A phenylalanine, the only one in the target, sits toward one end of a long, mostly helical binding site lined with leucines and edged with polar side chains. The target is a MerR family DNA-binding protein from Paraburkholderia, possibly a single domain of it. The binder is a 93-residue minibinder with two helices.

Target sequence: MSEIRDLLDVYESPTDTVPQLHAFLATVARHRDVLERQLDDLNATLEDLAQYETQARALLENGSRETRSA

Starting binder sequence: SNLLERLENAFDALLSSLRDFRSDLESFYDSFAALIEKAEREGGSEESLERLKEIRSIIEKLIRMVEDWIRQTERQKADAKAVVSELIRALSS

The predicted pose of the binder on its target:
Amino acid sequence: MSEIRDLLDVYESPTDTVPQLHAFLATVARHRDVLERQLDDLNATLEDLAQYETQARALLENGSRETRSA
Amino acid sequence: SNLLERLENAFDALLSSLRDFRSDLESFYDSFAALIEKAEREGGSEESLERLKEIRSIIEKLIRMVEDWIRQTERQKADAKAVVSELIRALSS
Repeated sequence: MSEIRDLLDVYESPTDTVPQLHAFLATVARHRDVLERQLDDLNATLEDLAQYETQARALLENGSRETRSA
Repeated sequence: SNLLERLENAFDALLSSLRDFRSDLESFYDSFAALIEKAEREGGSEESLERLKEIRSIIEKLIRMVEDWIRQTERQKADAKAVVSELIRALSS
């Protein structure tokens, strides 16, 4: 009886796990792709923020016209 | 021209995707927990049971990582909004 039980465990356990693991890995890959694209979009926005920061600094240094550097 | 709105939208899209990822990870955690219960009930091999528990542990670690990522992103969003608001005031005066 234990031999039949052992055979059923072998057939059921590995078979049940493999499809679920494939689904898990595919889902992780999909989310990684989406997150990578969204990080790129966020980084582009932060680069624009840095440009506005540069503009603000230039306005604060407006009185430096006479000390123009080349 | 709406840098604050663009910034909010970019952070909110990222947060939405992270929350979706967490939800899917939680569903997989539950799925592997069910496989563990089945294996315990049916006398699965010790090796197969240990492997399933390792997978569940990896999923739990990923959930923790994503939860931390969400909290960090929320803080980053708040900080960035404060910077943008300060810049708008400086450029408007």

Nothing here is measured: the structures are computed, and each reported effect rests on how favorable the predicted interface looks.

At the start, the binder's first helix runs along the site, from binder L3 on target L49 and Y52 to binder F28 and F32 near target Q20 and F24. The second helix adds scattered, mainly hydrophobic contacts. Each mutant is made from the working design, the best one so far, and is compared with it.

In this model, A13M appears to leave the binder no better or worse at binding the target. Binder A13, in the first helix, hydrogen bonds to target Q38 through its backbone, while the methionine packs against that same glutamine. A flexible nonpolar chain lying on a polar residue probably gains little. The working design keeps A13.

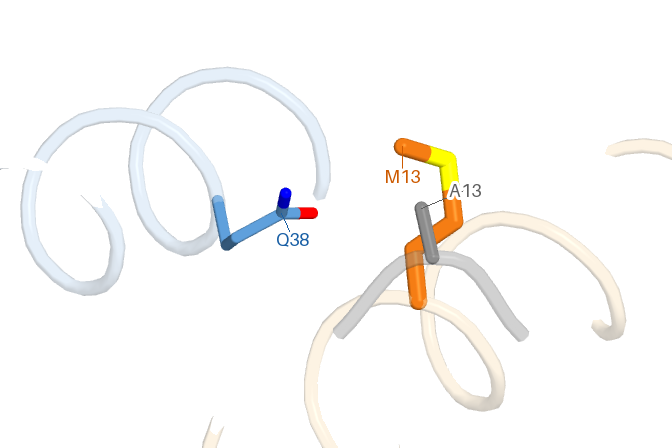
A13M beside target Q38, with the old side chain in gray, the new one in orange and the target's residues in blue. Dashes in these pictures mark polar contacts in a single prediction; the discussion ignores those that don't recur across predictions.

With F28G+L87T, predicted binding deteriorates relative to the working design. Binder F28 lies across target Q20, A23, F24 and T27, whereas glycine only grazes F24, and binder L62 loses its hold on F24 as well. In the second helix, L87 packs against target E53, but threonine just skims Y52, E53 and A56. New packing of binder D24 on target H31 and binder V83 on target E53 does not compensate. Losing the ring is a plausible cause, though both mutations remove nonpolar surface and both residues suit a helix less well. Neither is kept.

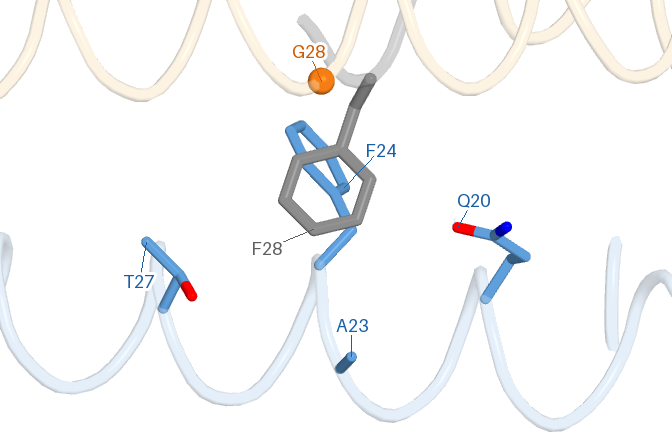
F28G with target Q20, A23, F24 and T27.

Bearing A10D+E47R, the binder is predicted to bind the target more strongly. Binder A10 packs on target L42, and the aspartate preserves that contact while adding a hydrogen bond to target T45. Binder R6 now also hydrogen bonds to T45, and binder W69 packs on target L39. Position 47, in the second helix, has no steady target contact as either glutamate or arginine in this comparison. The polar links to T45 are the visible explanation, but the charge reversal could also help against an acidic target, so the credit cannot be assigned. Both mutations enter the working design.

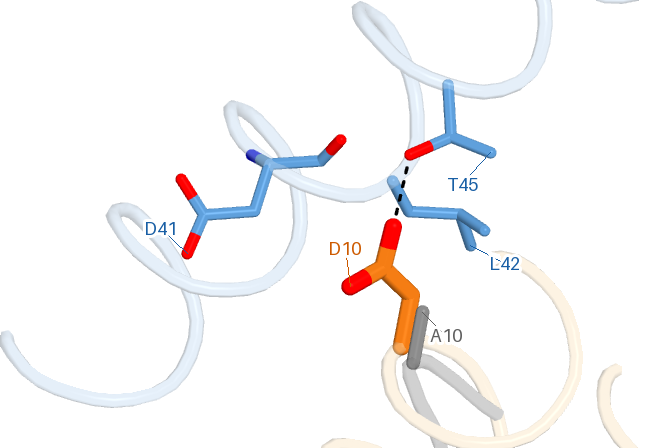
A10D with target D41, L42 and T45.

Introducing S48A leaves the predicted affinity essentially unchanged. Binder S48, early in the second helix, brushes target S13 and P14. Alanine packs on target E12 instead, and binder S45 gains a hydrogen bond to that glutamate. These small shifts at the rim of the site seem to matter little, and S48 stays.

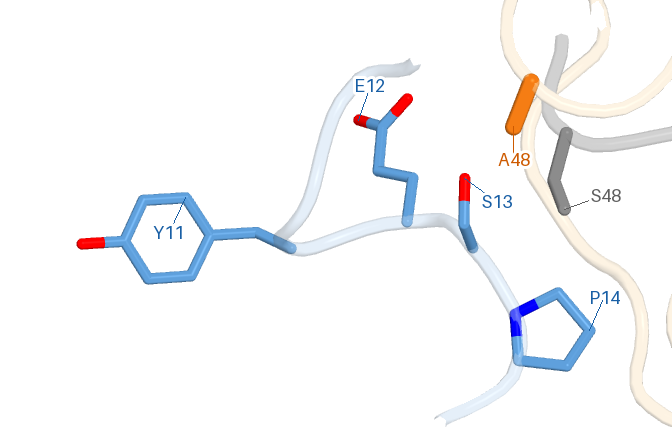
S48A with target Y11, E12, S13 and P14.

A13W+F21I appears to make the binder far worse at binding in this model. The mutant cannot be placed on the target with confidence, so there are no new contacts to read. In the working design, binder A13 hydrogen bonds through its backbone to target Q38, and binder F21 packs among target V28, H31 and L35 in the middle of the site. The shorter, branched isoleucine may fail to fill the space the ring occupies. Tryptophan may also be too bulky at position 13, even though methionine fits. Either or both could be responsible, and both are dropped.

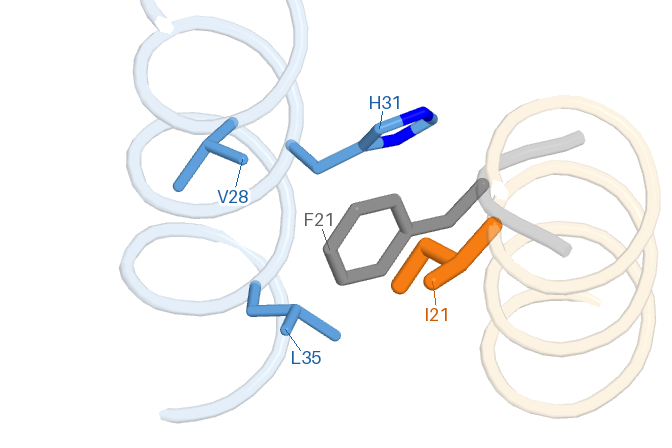
F21I with target V28, H31 and L35.

For L91F, computed binding stays about level with the working design. Binder L91, near the end of the second helix, rests on target A56, and phenylalanine extends the contact to target L59. The chemistry is compatible, but extra packing at this far edge brings no evident benefit. L91 remains.

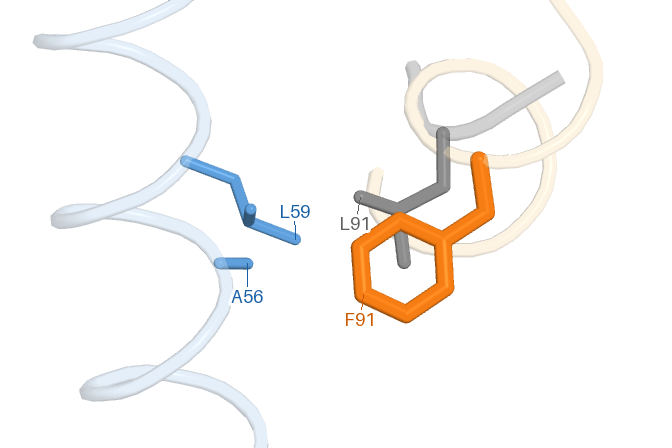
L91F with target A56 and L59.

Carrying L3F, the binder is expected to bind more strongly. Binder L3, at the start of the first helix, packs on target L49 and Y52. Phenylalanine keeps these partners and also reaches target T45. The broader ring probably covers the nonpolar patch more completely, with the tyrosine as a suitable aromatic neighbor. Since it is the only mutation, the gain belongs to it, and F3 joins the working design.

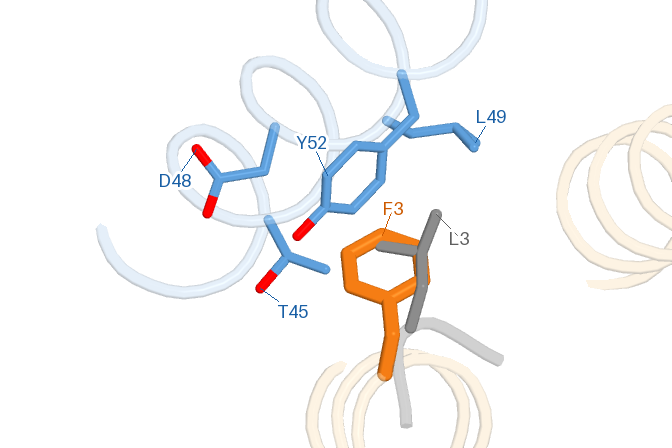
L3F with target T45, D48, L49 and Y52.

Introducing L14Y+R47E makes no clear difference to the predicted affinity. In the working design, binder L14 is only loosely in touch with target L35, Q38, L39 and L42, and tyrosine packs against all of them. Meanwhile binder R47, which in this model of the working design forms a salt bridge with target D9, reverts to a glutamate with no steady contact. A hydrogen bond from binder S48 to target S13 disappears, as does the packing of binder W69 on target L39. Better filling may be offset by these losses, or neither mutation may matter much. The working design retains L14 and R47.

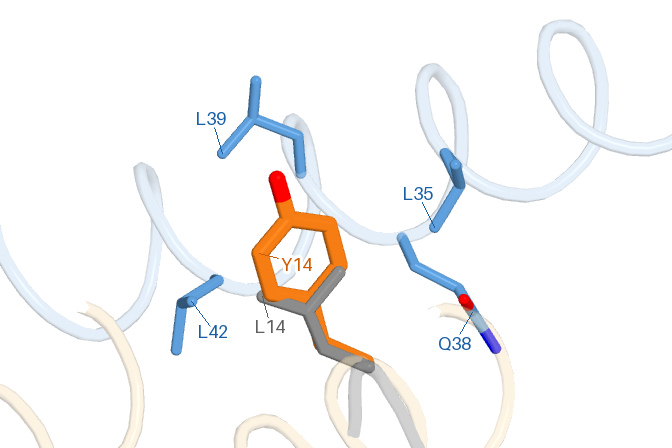
L14Y with target L35, Q38, L39 and L42.

In the model, F3D+R51M leaves the binder worse at binding the target. The packing of binder F3 on target T45, L49 and Y52 shrinks to a faint contact between aspartate and Y52, and binder V83 comes away from target L49. In the second helix, R51 packs on target D9, whereas methionine only brushes target T17. A short, charged side chain is a poor match for the nonpolar patch, especially with target D48 nearby, which agrees with the gain from L3F. Removing a positive charge next to D9 may contribute too. Neither mutation is carried forward.

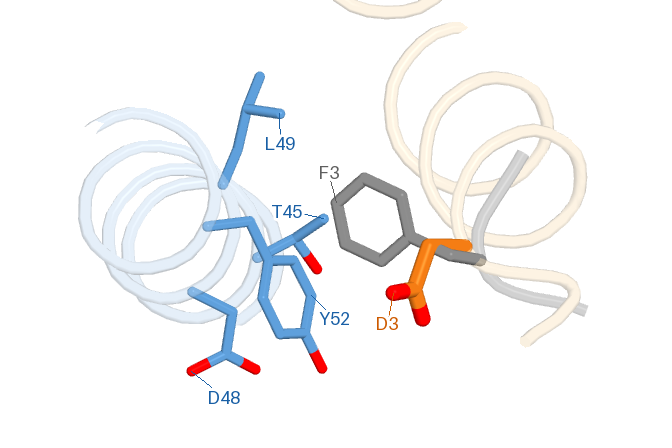
F3D with target T45, D48, L49 and Y52.

With D20E+V83I, predicted binding holds steady. Binder D20, in the first helix, hardly reaches target H31, and the longer glutamate packs against it. In the second helix, isoleucine rests on target L49 and E53 just as valine does. Each mutation adds a carbon without changing the chemistry, which may be why so little happens. The working design is unchanged.

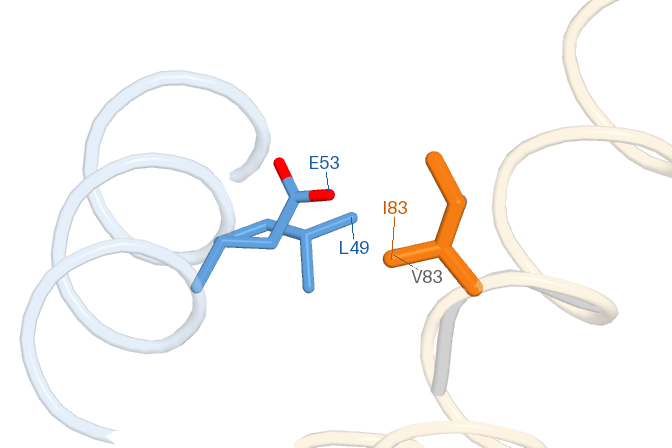
V83I with target L49 and E53.

Bearing L35F, the binder is modelled to bind with about the same strength. Binder L35, late in the first helix, packs on target P14, D16 and Q20. The ring keeps D16 and Q20 and trades P14 for T17. This surface is largely polar and presumably offers a larger hydrophobic group little to bury. The leucine stays.

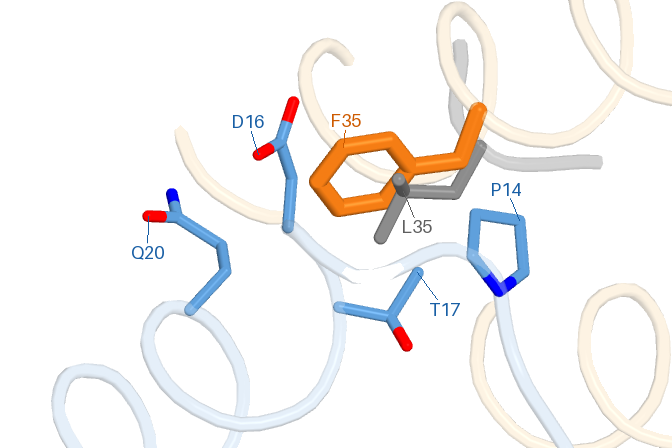
Binder L35F with target P14, D16, T17 and Q20.

Introducing D24N+G44N leaves the computed affinity roughly where it is. Asparagine at binder position 24 packs on target T27 and hydrogen bonds to target H31, as the aspartate does, which suggests that the negative charge is not essential. Binder G44, in the loop between the helices, barely meets target E12. Asparagine there packs on E12 and hydrogen bonds to its backbone, yet as with S48A, added contact with this glutamate yields no net gain. Neither mutation is adopted.

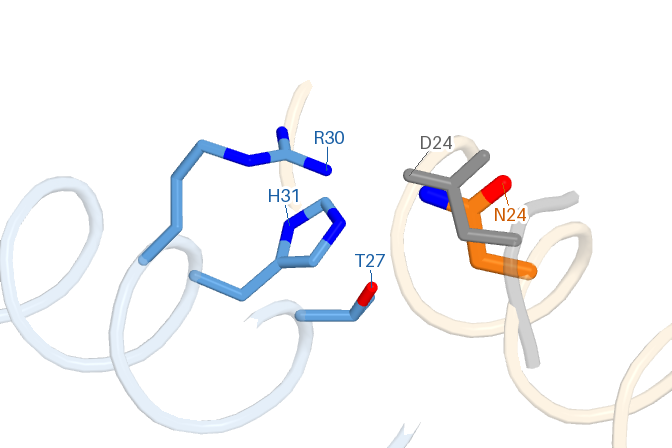
D24N with target T27, R30 and H31.

L14F+V83R appears, in this model, to make the binder better at binding the target. Phenylalanine turns the loose contact of binder L14 into packing on target L35, Q38, L39 and L42. Arginine at binder position 83 keeps the valine's packing on target L49 and E53 and adds a salt bridge to E53, a job suited to its long stem and charged tip. Binder L87 gains packing on target Y52, while binder W69 loses target L35 and L39. Tyrosine at position 14 makes similar contacts without a net gain, so the salt bridge may be the difference. That mutant also loses R47 and carries an extra hydroxyl, however, so the question stays open. Both mutations enter the working design.

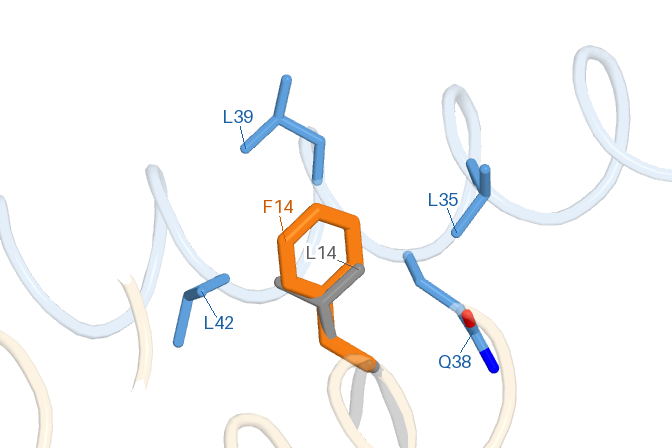
L14F with target L35, Q38, L39 and L42.

For L87A+L91F, predicted binding is much the same as in the working design. Binder L87 packs on target Y52, while alanine only just touches target A56. Phenylalanine at position 91 widens the leucine's contact with A56 to take in target Q55 and L59, and binder A90 settles on target A56 and L60. The end of the helix seems able to repack around a smaller residue, which also hints that F28G is the costlier half of F28G+L87T. Neither mutation is kept.

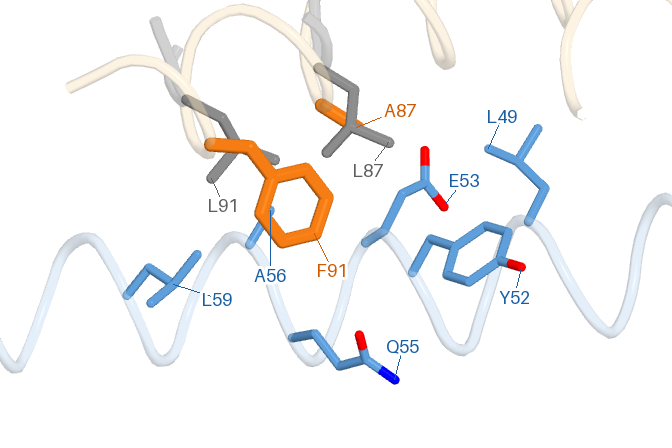
L87A+L91F with target L49, Y52, E53, Q55, A56 and L59.

Carrying D20Y, the binder is expected to bind no more or less strongly. Tyrosine, like the aspartate, makes only glancing contact with target H31. Together with the glutamate result, this suggests that binder position 20 lies at the margin of the interface. D20 remains.

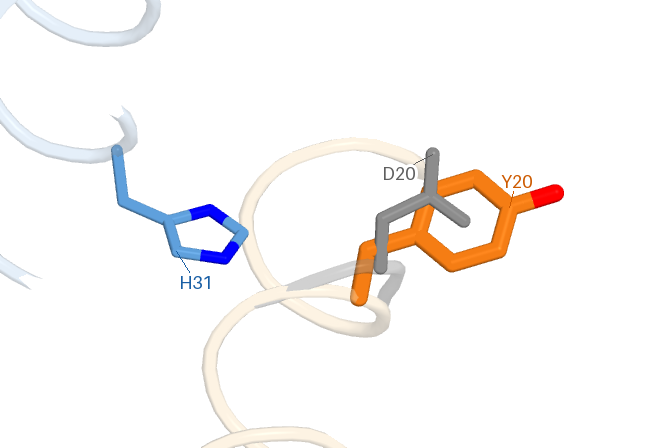
D20Y beside target H31.

Introducing R64S+A90I leaves the predicted affinity about unchanged. Binder position 64, in the second helix, has no steady target contact with either side chain. Isoleucine at position 90 turns the alanine's slight touch on target L60 into packing, but binder L91 loses target A56, so one peripheral contact may simply replace another. Binder L35 also gains packing on target T15, with no apparent benefit. Neither mutation is carried forward.

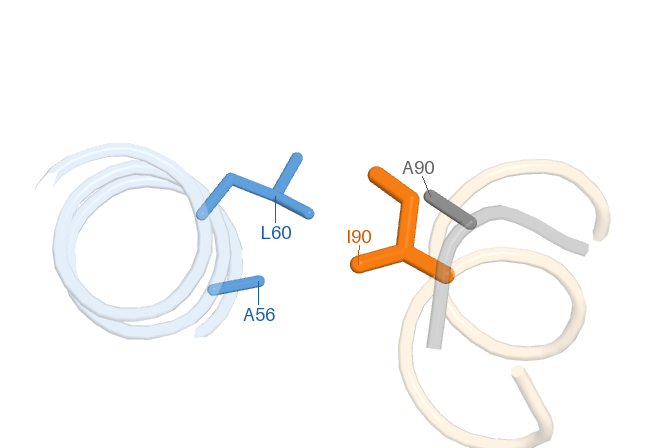
A90I with target A56 and L60.

The best design overall is the starting binder with L3F+A10D+L14F+E47R+V83R. It is predicted to bind far better than the start, and its interface is modelled with confidence.

Final binder sequence: SNFLERLENDFDAFLSSLRDFRSDLESFYDSFAALIEKAEREGGSERSLERLKEIRSIIEKLIRMVEDWIRQTERQKADAKARVSELIRALSS

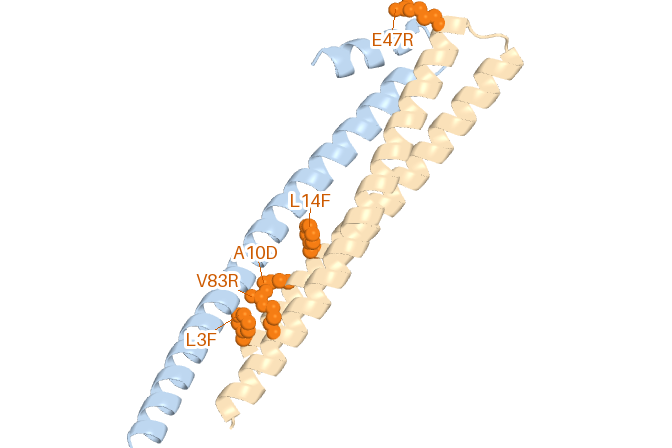
The whole final complex, with the target in pale blue, the binder in pale orange and the side chains that differ from the start as orange spheres.

For this target, the predictions favor a row of aromatic side chains along the binder's first helix. Phenylalanine at position 3, against target T45, L49 and Y52, has the most direct support. Binder F14 fills the space by target L35, L39 and L42, binder F21 sits among target V28, H31 and L35, and binder F28 covers target F24 and its neighbors, though the evidence for each comes from paired mutations. Binder F11 on target L42 and L46, and binder I59 and L62 on target F24, extend the hydrophobic face but are untested.

Beside that face, the favored designs give the target's polar residues partners. Binder D10 and R6 hydrogen bond to target T45, binder R6 and R83 form salt bridges with target D48 and E53, and aspartate or asparagine at binder position 24 hydrogen bonds to target H31. The predictions argue against an acidic residue at binder position 3, and against shrinking the rings at 21 and 28, with tryptophan at 13 also suspect. They show little reward for extra bulk at binder positions 20, 35, 90 and 91, or for more contact with target E12.